The target was GpC from Enterobacterales: MLIGEKIRVIRESEDLTREEFCGLIDVPIGTLRRYETGRIENIGGEVLIKIVNHPRFFKYMNWLMTGKTNEAAGQISPSLSPDGPENTSSSQKSRKTGTQPG

The starting antibody Fv, numbered sequentially along each chain, was: VH: QVELVQSGAEVKKPGESLKISCKGSGYTFTDRWIGWVRQAPGKGLEWMGEINPNSGEIEYSPSFQGQVTISADKSISTAYLQWSSLKASDTAMYYCARPSTTSISFVYWGQGTLVTVSS VL: DIALTQPASVSGSPGQSITISCTGTSSDFGGDGPLSWYQQHPGKAPKLMIYEVSKRPSGVSNRFSGSKSGNTASLTISGLQAEDEADYYCSSISDNTNIDVFGGGTKLTVL

Predicted structure:
Amino acid sequence: MLIGEKIRVIRESEDLTREEFCGLIDVPIGTLRRYETGRIENIGGEVLIKIVNHPRFFKYMNWLMTGKTNEAAGQISPSLSPDGPENTSSSQKSRKTGTQPG
Amino acid sequence: QVELVQSGAEVKKPGESLKISCKGSGYTFTDRWIGWVRQAPGKGLEWMGEINPNSGEIEYSPSFQGQVTISADKSISTAYLQWSSLKASDTAMYYCARPSTTSISFVYWGQGTLVTVSS
Amino acid sequence: DIALTQPASVSGSPGQSITISCTGTSSDFGGDGPLSWYQQHPGKAPKLMIYEVSKRPSGVSNRFSGSKSGNTASLTISGLQAEDEADYYCSSISDNTNIDVFGGGTKLTVL
């Protein structure tokens, strides 16, 4: 997964539009759009620093940079990631409530 | 080896439609955006727009928004540039180009398609 | 839509070094945004000479180097040769839009 795709997953997992996200991290919307769509693969370090230093997104820093988590230290994957609670293969529970006979 | 092969030169009249093509080979076509660059006779390069062949997402230069249509058919690894009604000012060389794996810079260019629009 | 300014022409003699400038606004590439240089000989497609400000693609001579200071990028050609005579374009992407921009081009003449 390209780092720009990871940024998109973080933003969407936080239920934010590109405009809202850019306002929070102070990044130009054209820059963010290029990163998220893979039009630019080489993401500027200044942009990455703005994301991971933001209090709302700090919890994704390890996942964004390494793909790994450390839940004991409060470092998690976003909910919509392949490794997230809603997308893991171990989450086989349907949205149906309760166990049905039959 | 990456190669972009464009359709042949076109001679057209104002008001006619045209669709020119750019076929990519030597790489996974859907892995990279494909751009279109215009060069009017004796003039500089102008970026027209770029398409992601996998998603169909398109970026247009404001100068060309509504003037052309960029599209792709990923089943045949081909990008297109299309006019519904040509103008004499559309006379130019048109290049397709593809960025490298690590940058937005166009490393691979097609040979160009010369479009001539005259009465 | 052209936000990158280049001189219309530059010239030099064989063996000299020359520099071609490319100036934009801070909103266009004041930061570390990507900047590229292309060489175009008459009747040929452009060729990428420099990407990401200062990197050379495989097969491009080390006589070509790039740099950037503030809003001005520079392409330097050392040991000028007759084959270097061509048009040169800088290119970047605007920070506030998703739009590529080419400079107006510089004709290099080798005397």

All structures and effects on binding described here came from computation rather than experiment.

The light-chain replacement T97V was predicted to destabilize the complex relative to the starting design, which remained the template (the best design so far). T97, in CDR-L3, had hydrogen-bonded to target R34 through its backbone. Valine keeps that backbone and swaps a hydroxyl for a methyl, so the contact alone did not explain the result, and the variant could not be placed reliably on the target.

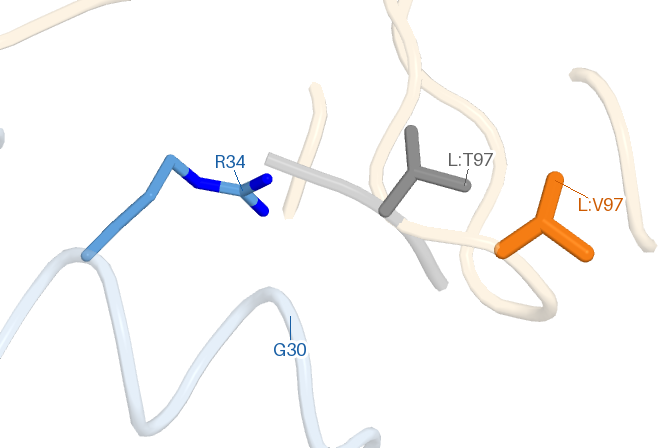
Light-chain T97V beside target G30 and R34, with the old side chain in gray, the new one in orange and target residues in blue. Throughout, dashed lines are the polar contacts of just the one model drawn; only those that persist from model to model count as bonds in the text.

Heavy-chain R32D, in CDR-H1, was expected to reduce affinity. The arginine had formed a salt bridge with target E41. No dependable binding geometry emerged for the variant, but reversing the charge probably turned an attraction into a repulsion between two carboxylates.

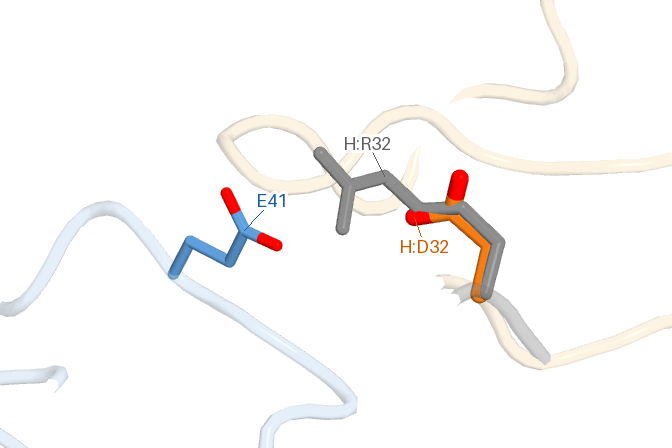
Heavy-chain R32D and target E41, with the variant overlaid on the template's pose.

With light-chain D100L, in CDR-L3, predicted affinity was essentially unchanged. The aspartate's salt bridge with target R39 disappeared, and leucine found no lasting partner. Elsewhere, heavy-chain W33 gained packing against target T37, heavy-chain T101 against target E41, and light-chain N98 against target R33. These contacts may have offset the loss, or the bridge may have contributed little. The template kept D100.

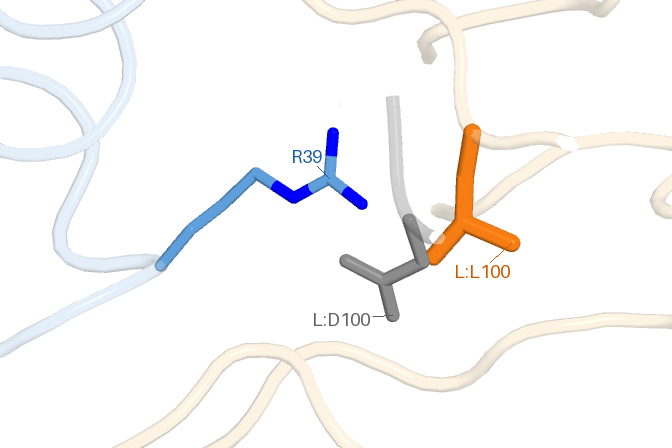
Light-chain D100L shown with target R39.

The variant carrying light-chain E52R was expected to be a weaker binder. This CDR-L2 glutamate had made no consistent contact with the target, and the arginine's placement was uncertain, so the contacts offered no explanation.

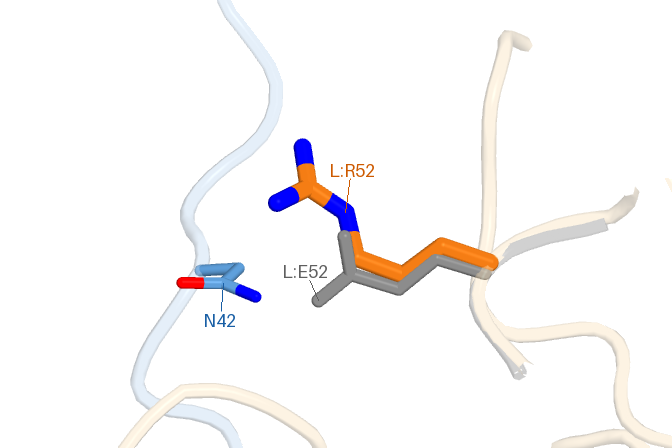
Light-chain E52R and target N42, with the variant superimposed on the template's pose.

Heavy-chain R32Y, E57D and T101S, made together, were predicted to be deleterious. In the template, R32 paired with target E41, E57 in CDR-H2 rested against target T37, and T101 in CDR-H3 only grazed target E41. The new contacts could not be assigned with confidence. Losing the positive charge at position 32 was a plausible cause, consistent with R32D, but the two shortened side chains could also have mattered.

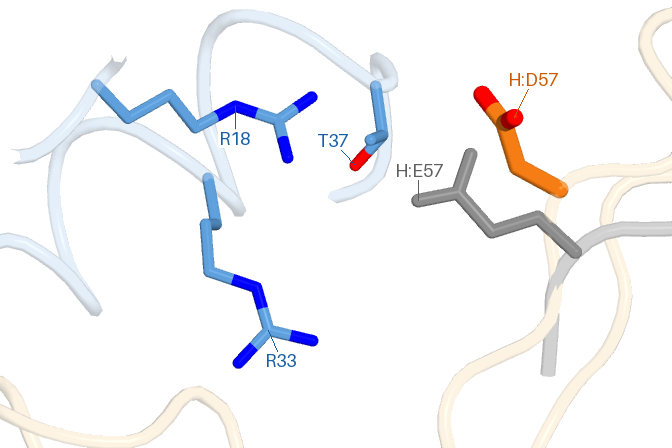
Heavy-chain E57D among target R18, R33 and T37.

On its own, heavy-chain E57H was predicted to destabilize the complex. The glutamate had lain against target T37, whereas the histidine variant had no well-defined pose. An acidic side chain may have suited this arginine-rich surface better than a mostly neutral ring did.

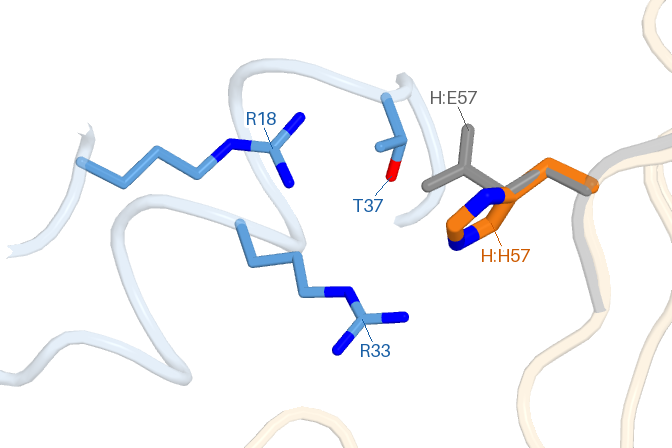
Heavy-chain E57H overlaid on the template's pose, with target R18, R33 and T37.

Combining heavy-chain T101I and S103R with light-chain N98D was expected to reduce affinity. The two CDR-H3 residues had made little or no contact. N98, by contrast, had packed against target R34 and R39 and hydrogen-bonded to R39 through both backbone and side chain. Aspartate might look attractive beside arginines, but it lacks the amide's hydrogen-bond donor and costs more to bury. With simultaneous replacements and an unreliable pose, that explanation remained a guess.

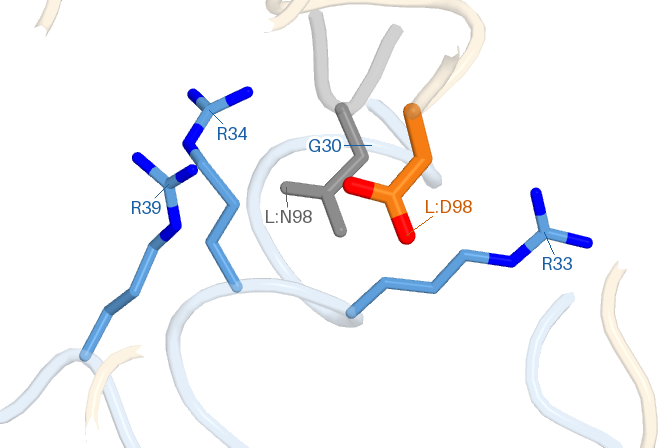
Light-chain N98D with target G30, R33, R34 and R39.

Light-chain N96L was predicted to be neutral and was not carried forward. This CDR-L3 asparagine had brushed target P28, I29 and G30, and leucine brushed only I29 and G30, while heavy-chain W33 gained packing against target T37. Position 96 seemed too loosely engaged for extra hydrophobic surface to pay off.

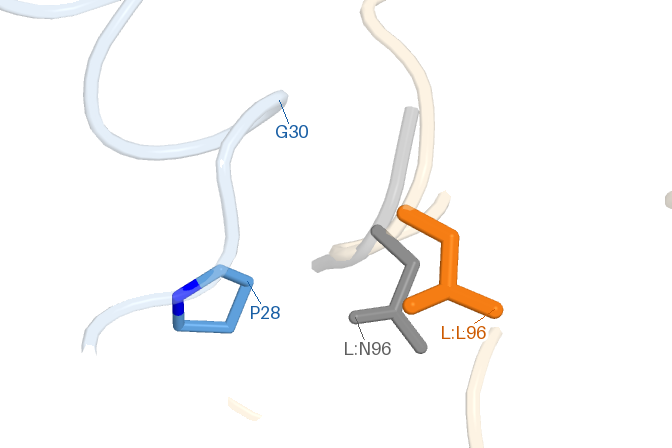
Light-chain N96L next to target P28 and G30.

Heavy-chain W33Q, in CDR-H1, gave what was expected to be a weaker binder. The tryptophan had packed against target R39, and the glutamine's position could not be established. A broad aromatic face can support an arginine through packing and cation–π attraction, which a small, flexible amide probably could not reproduce.

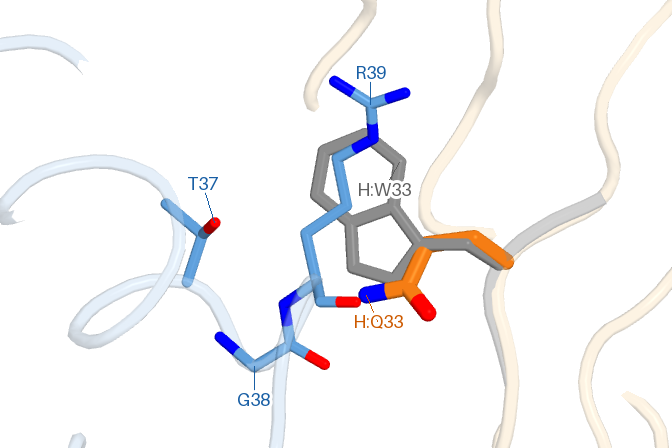
Heavy-chain W33Q placed on the template's pose, with target T37, G38 and R39.

Light-chain P34L, in CDR-L1, was predicted to stabilize the complex, and this variant became the template. Proline had scarcely reached target I40, whereas leucine packed against both I40 and R34. The longer nonpolar side chain appeared to suit a patch formed by an isoleucine and the aliphatic stem of an arginine. Other contacts shifted too: heavy-chain W33 gained packing against target T37 and G38, and light-chain D32 gained a hydrogen bond to target T31, while light-chain D95 lost its backbone bond to that threonine.

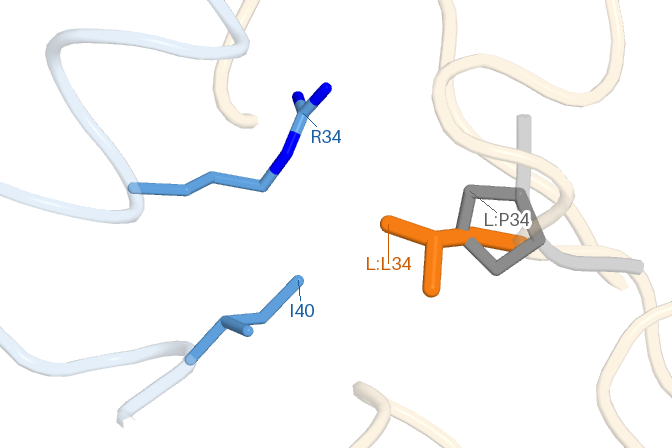
Light-chain P34L with target R34 and I40, the earlier binder overlaid on the new pose.

Light-chain D95Y, I99L and D100E, all in CDR-L3, were together predicted to be strongly deleterious. D95 had packed against target P28 and shared a backbone hydrogen bond with target G30. I99 had lightly touched target R39, with which D100 formed a salt bridge. The variant yielded no trustworthy pose. Adding a bulky ring, moving a branch point and lengthening an acid may have distorted the loop's fit, but no single replacement could be blamed.

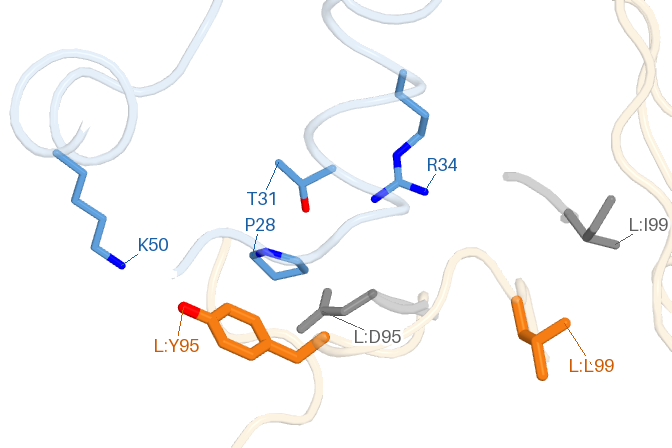
Light-chain D95Y and I99L, shown with target P28, T31, R34 and K50.

A variant with heavy-chain E50Y and E57R plus light-chain I93F was expected to be a much weaker binder. In CDR-H2, E50 had formed a salt bridge with target R39 and E57 had contacted target T37, while I93 in CDR-L3 had packed against target R34. The new arrangement was unresolved. Removing two acids and adding a base opposite several arginines was probably unfavorable, and the two aromatic rings may have added crowding.

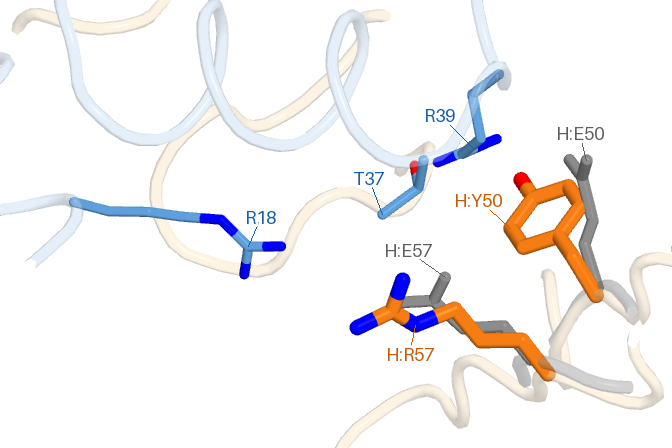
Heavy-chain E57R and E50Y superimposed on the template's pose, with target R18, T37 and R39.

Light-chain L34E was expected to reduce affinity, so leucine stayed. Its packing against target R34 and I40 dwindled to glancing contact with glutamate, and a new salt bridge from light-chain D95 to target R34 evidently did not compensate. Taken with the original proline, this suggested that position 34 needed both reach and nonpolar character, even beside an arginine.

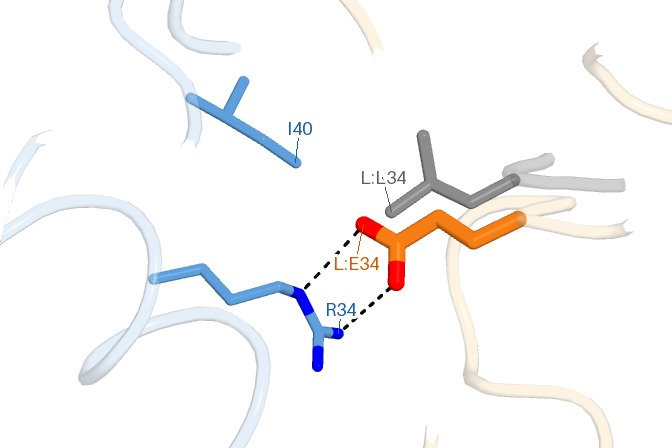
Light-chain L34E beside target R34 and I40.

Heavy-chain S100M and T102N, together with light-chain I93A, were expected to enhance affinity, and all three entered the template. In CDR-H3, N102 packed against target N42, which threonine had only skimmed, while position 100 had no persistent target contact before or after. In the light chain, A93 retained only marginal contact with target R34, and L34 stopped packing against target I40. The asparagine's added reach was the most visible gain, but methionine or alanine could have helped the loops settle, and none was tested alone.

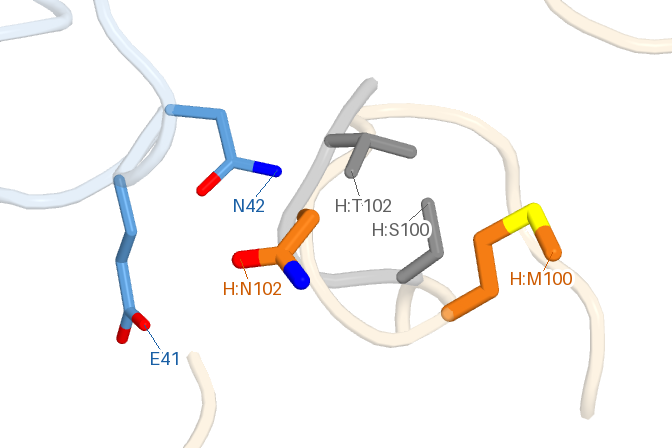
Heavy-chain T102N and S100M with target E41 and N42.

Heavy-chain T101R was predicted to leave the stability of the complex about the same, and the template kept threonine. That residue had no regular target contact in this template, and arginine only just reached target E41. No salt bridge formed, perhaps because the flexible side chain was not held in a suitable orientation.

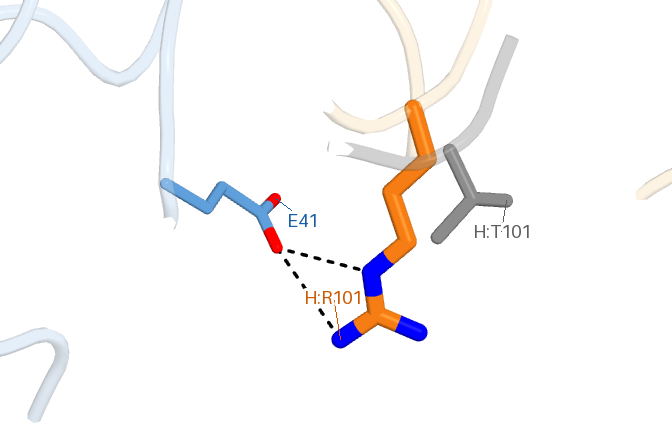
Heavy-chain T101R shown with target E41.

Light-chain D95L was predicted to be beneficial and was adopted into the template. Leucine preserved both the packing against target P28 and the backbone-to-backbone hydrogen bond with target G30, although light-chain N98 no longer packed against target R34. Since position 95 kept the same partners, the gain plausibly came from chemistry: proline's nonpolar ring is a better neighbor for leucine than for a carboxylate that must shed water.

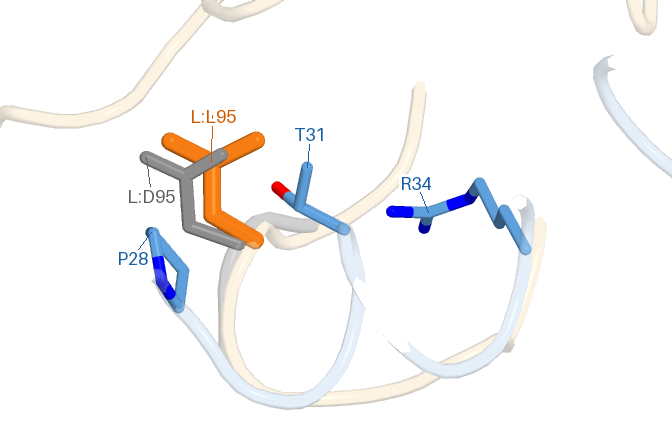
Light-chain D95L among target P28, T31 and R34.

Heavy-chain I104Y, in CDR-H3, was predicted to destabilize the complex severely and was not kept. Isoleucine had packed against target I40, whereas tyrosine made a backbone hydrogen bond to target R39. Heavy-chain P99 also gained packing against R39, but the light chain lost the N98 hydrogen bond and D100 salt bridge to that arginine, along with the T97 backbone bond to target R34. The larger ring seemingly shifted the interface at the expense of CDR-L3.

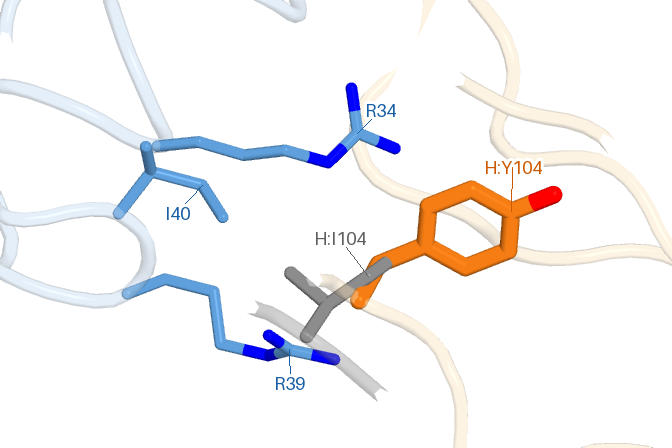
Heavy-chain I104Y with target R34, R39 and I40.

The best design overall carried heavy-chain S100M and T102N with light-chain P34L, I93A and D95L. It was expected to be a much stronger binder than the starting design, although confidence in its modelled interface was only moderate.

Its sequence was: VH: QVELVQSGAEVKKPGESLKISCKGSGYTFTDRWIGWVRQAPGKGLEWMGEINPNSGEIEYSPSFQGQVTISADKSISTAYLQWSSLKASDTAMYYCARPMTNSISFVYWGQGTLVTVSS VL: DIALTQPASVSGSPGQSITISCTGTSSDFGGDGLLSWYQQHPGKAPKLMIYEVSKRPSGVSNRFSGSKSGNTASLTISGLQAEDEADYYCSSASLNTNIDVFGGGTKLTVL

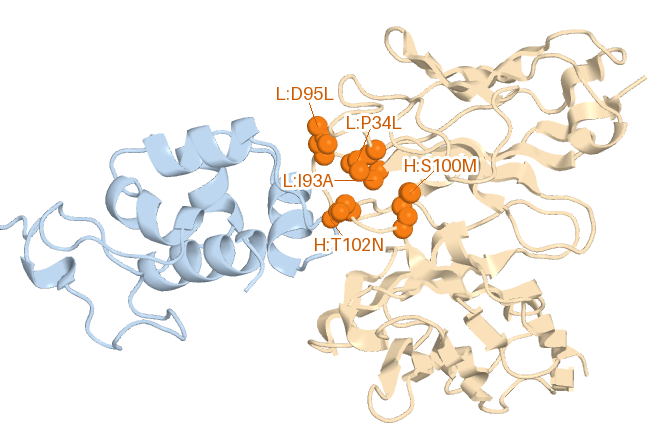
The whole final complex, with the target in pale blue, the binder in pale orange and side chains that differ from the start as orange spheres.

Overall, the predictions favored a binder that surrounded target R39 with an aromatic face at heavy-chain W33, an acid at heavy-chain E50 and a neutral amide at light-chain N98, though only W33 was probed alone. Light-chain D100 also paired with R39 but could give way to leucine without a predicted cost. Matched charges flanked this center in the final model: heavy-chain R32 with target E41, heavy-chain E57 with target R8, and the untested heavy-chain E59 with target R33. The CDR-L3 backbone added hydrogen bonds to target G30 and R34.

The predictions also favored medium-sized aliphatic side chains, namely leucine at light-chain 34 near target R34 and I40, leucine at light-chain 95 against target P28, and isoleucine at heavy-chain 104 against target I40. Asparagine at heavy-chain 102, facing target N42, was supported only in combination with heavy-chain M100 and light-chain A93.

They disfavored an acid at heavy-chain 32, glutamine at heavy-chain 33, loss of the CDR-H2 glutamates and especially tyrosine at heavy-chain 104, as well as light-chain T97V and E52R for less clear reasons. Simply putting an opposite charge near a charged target residue, as with light-chain L34E or heavy-chain T101R, brought no predicted gain.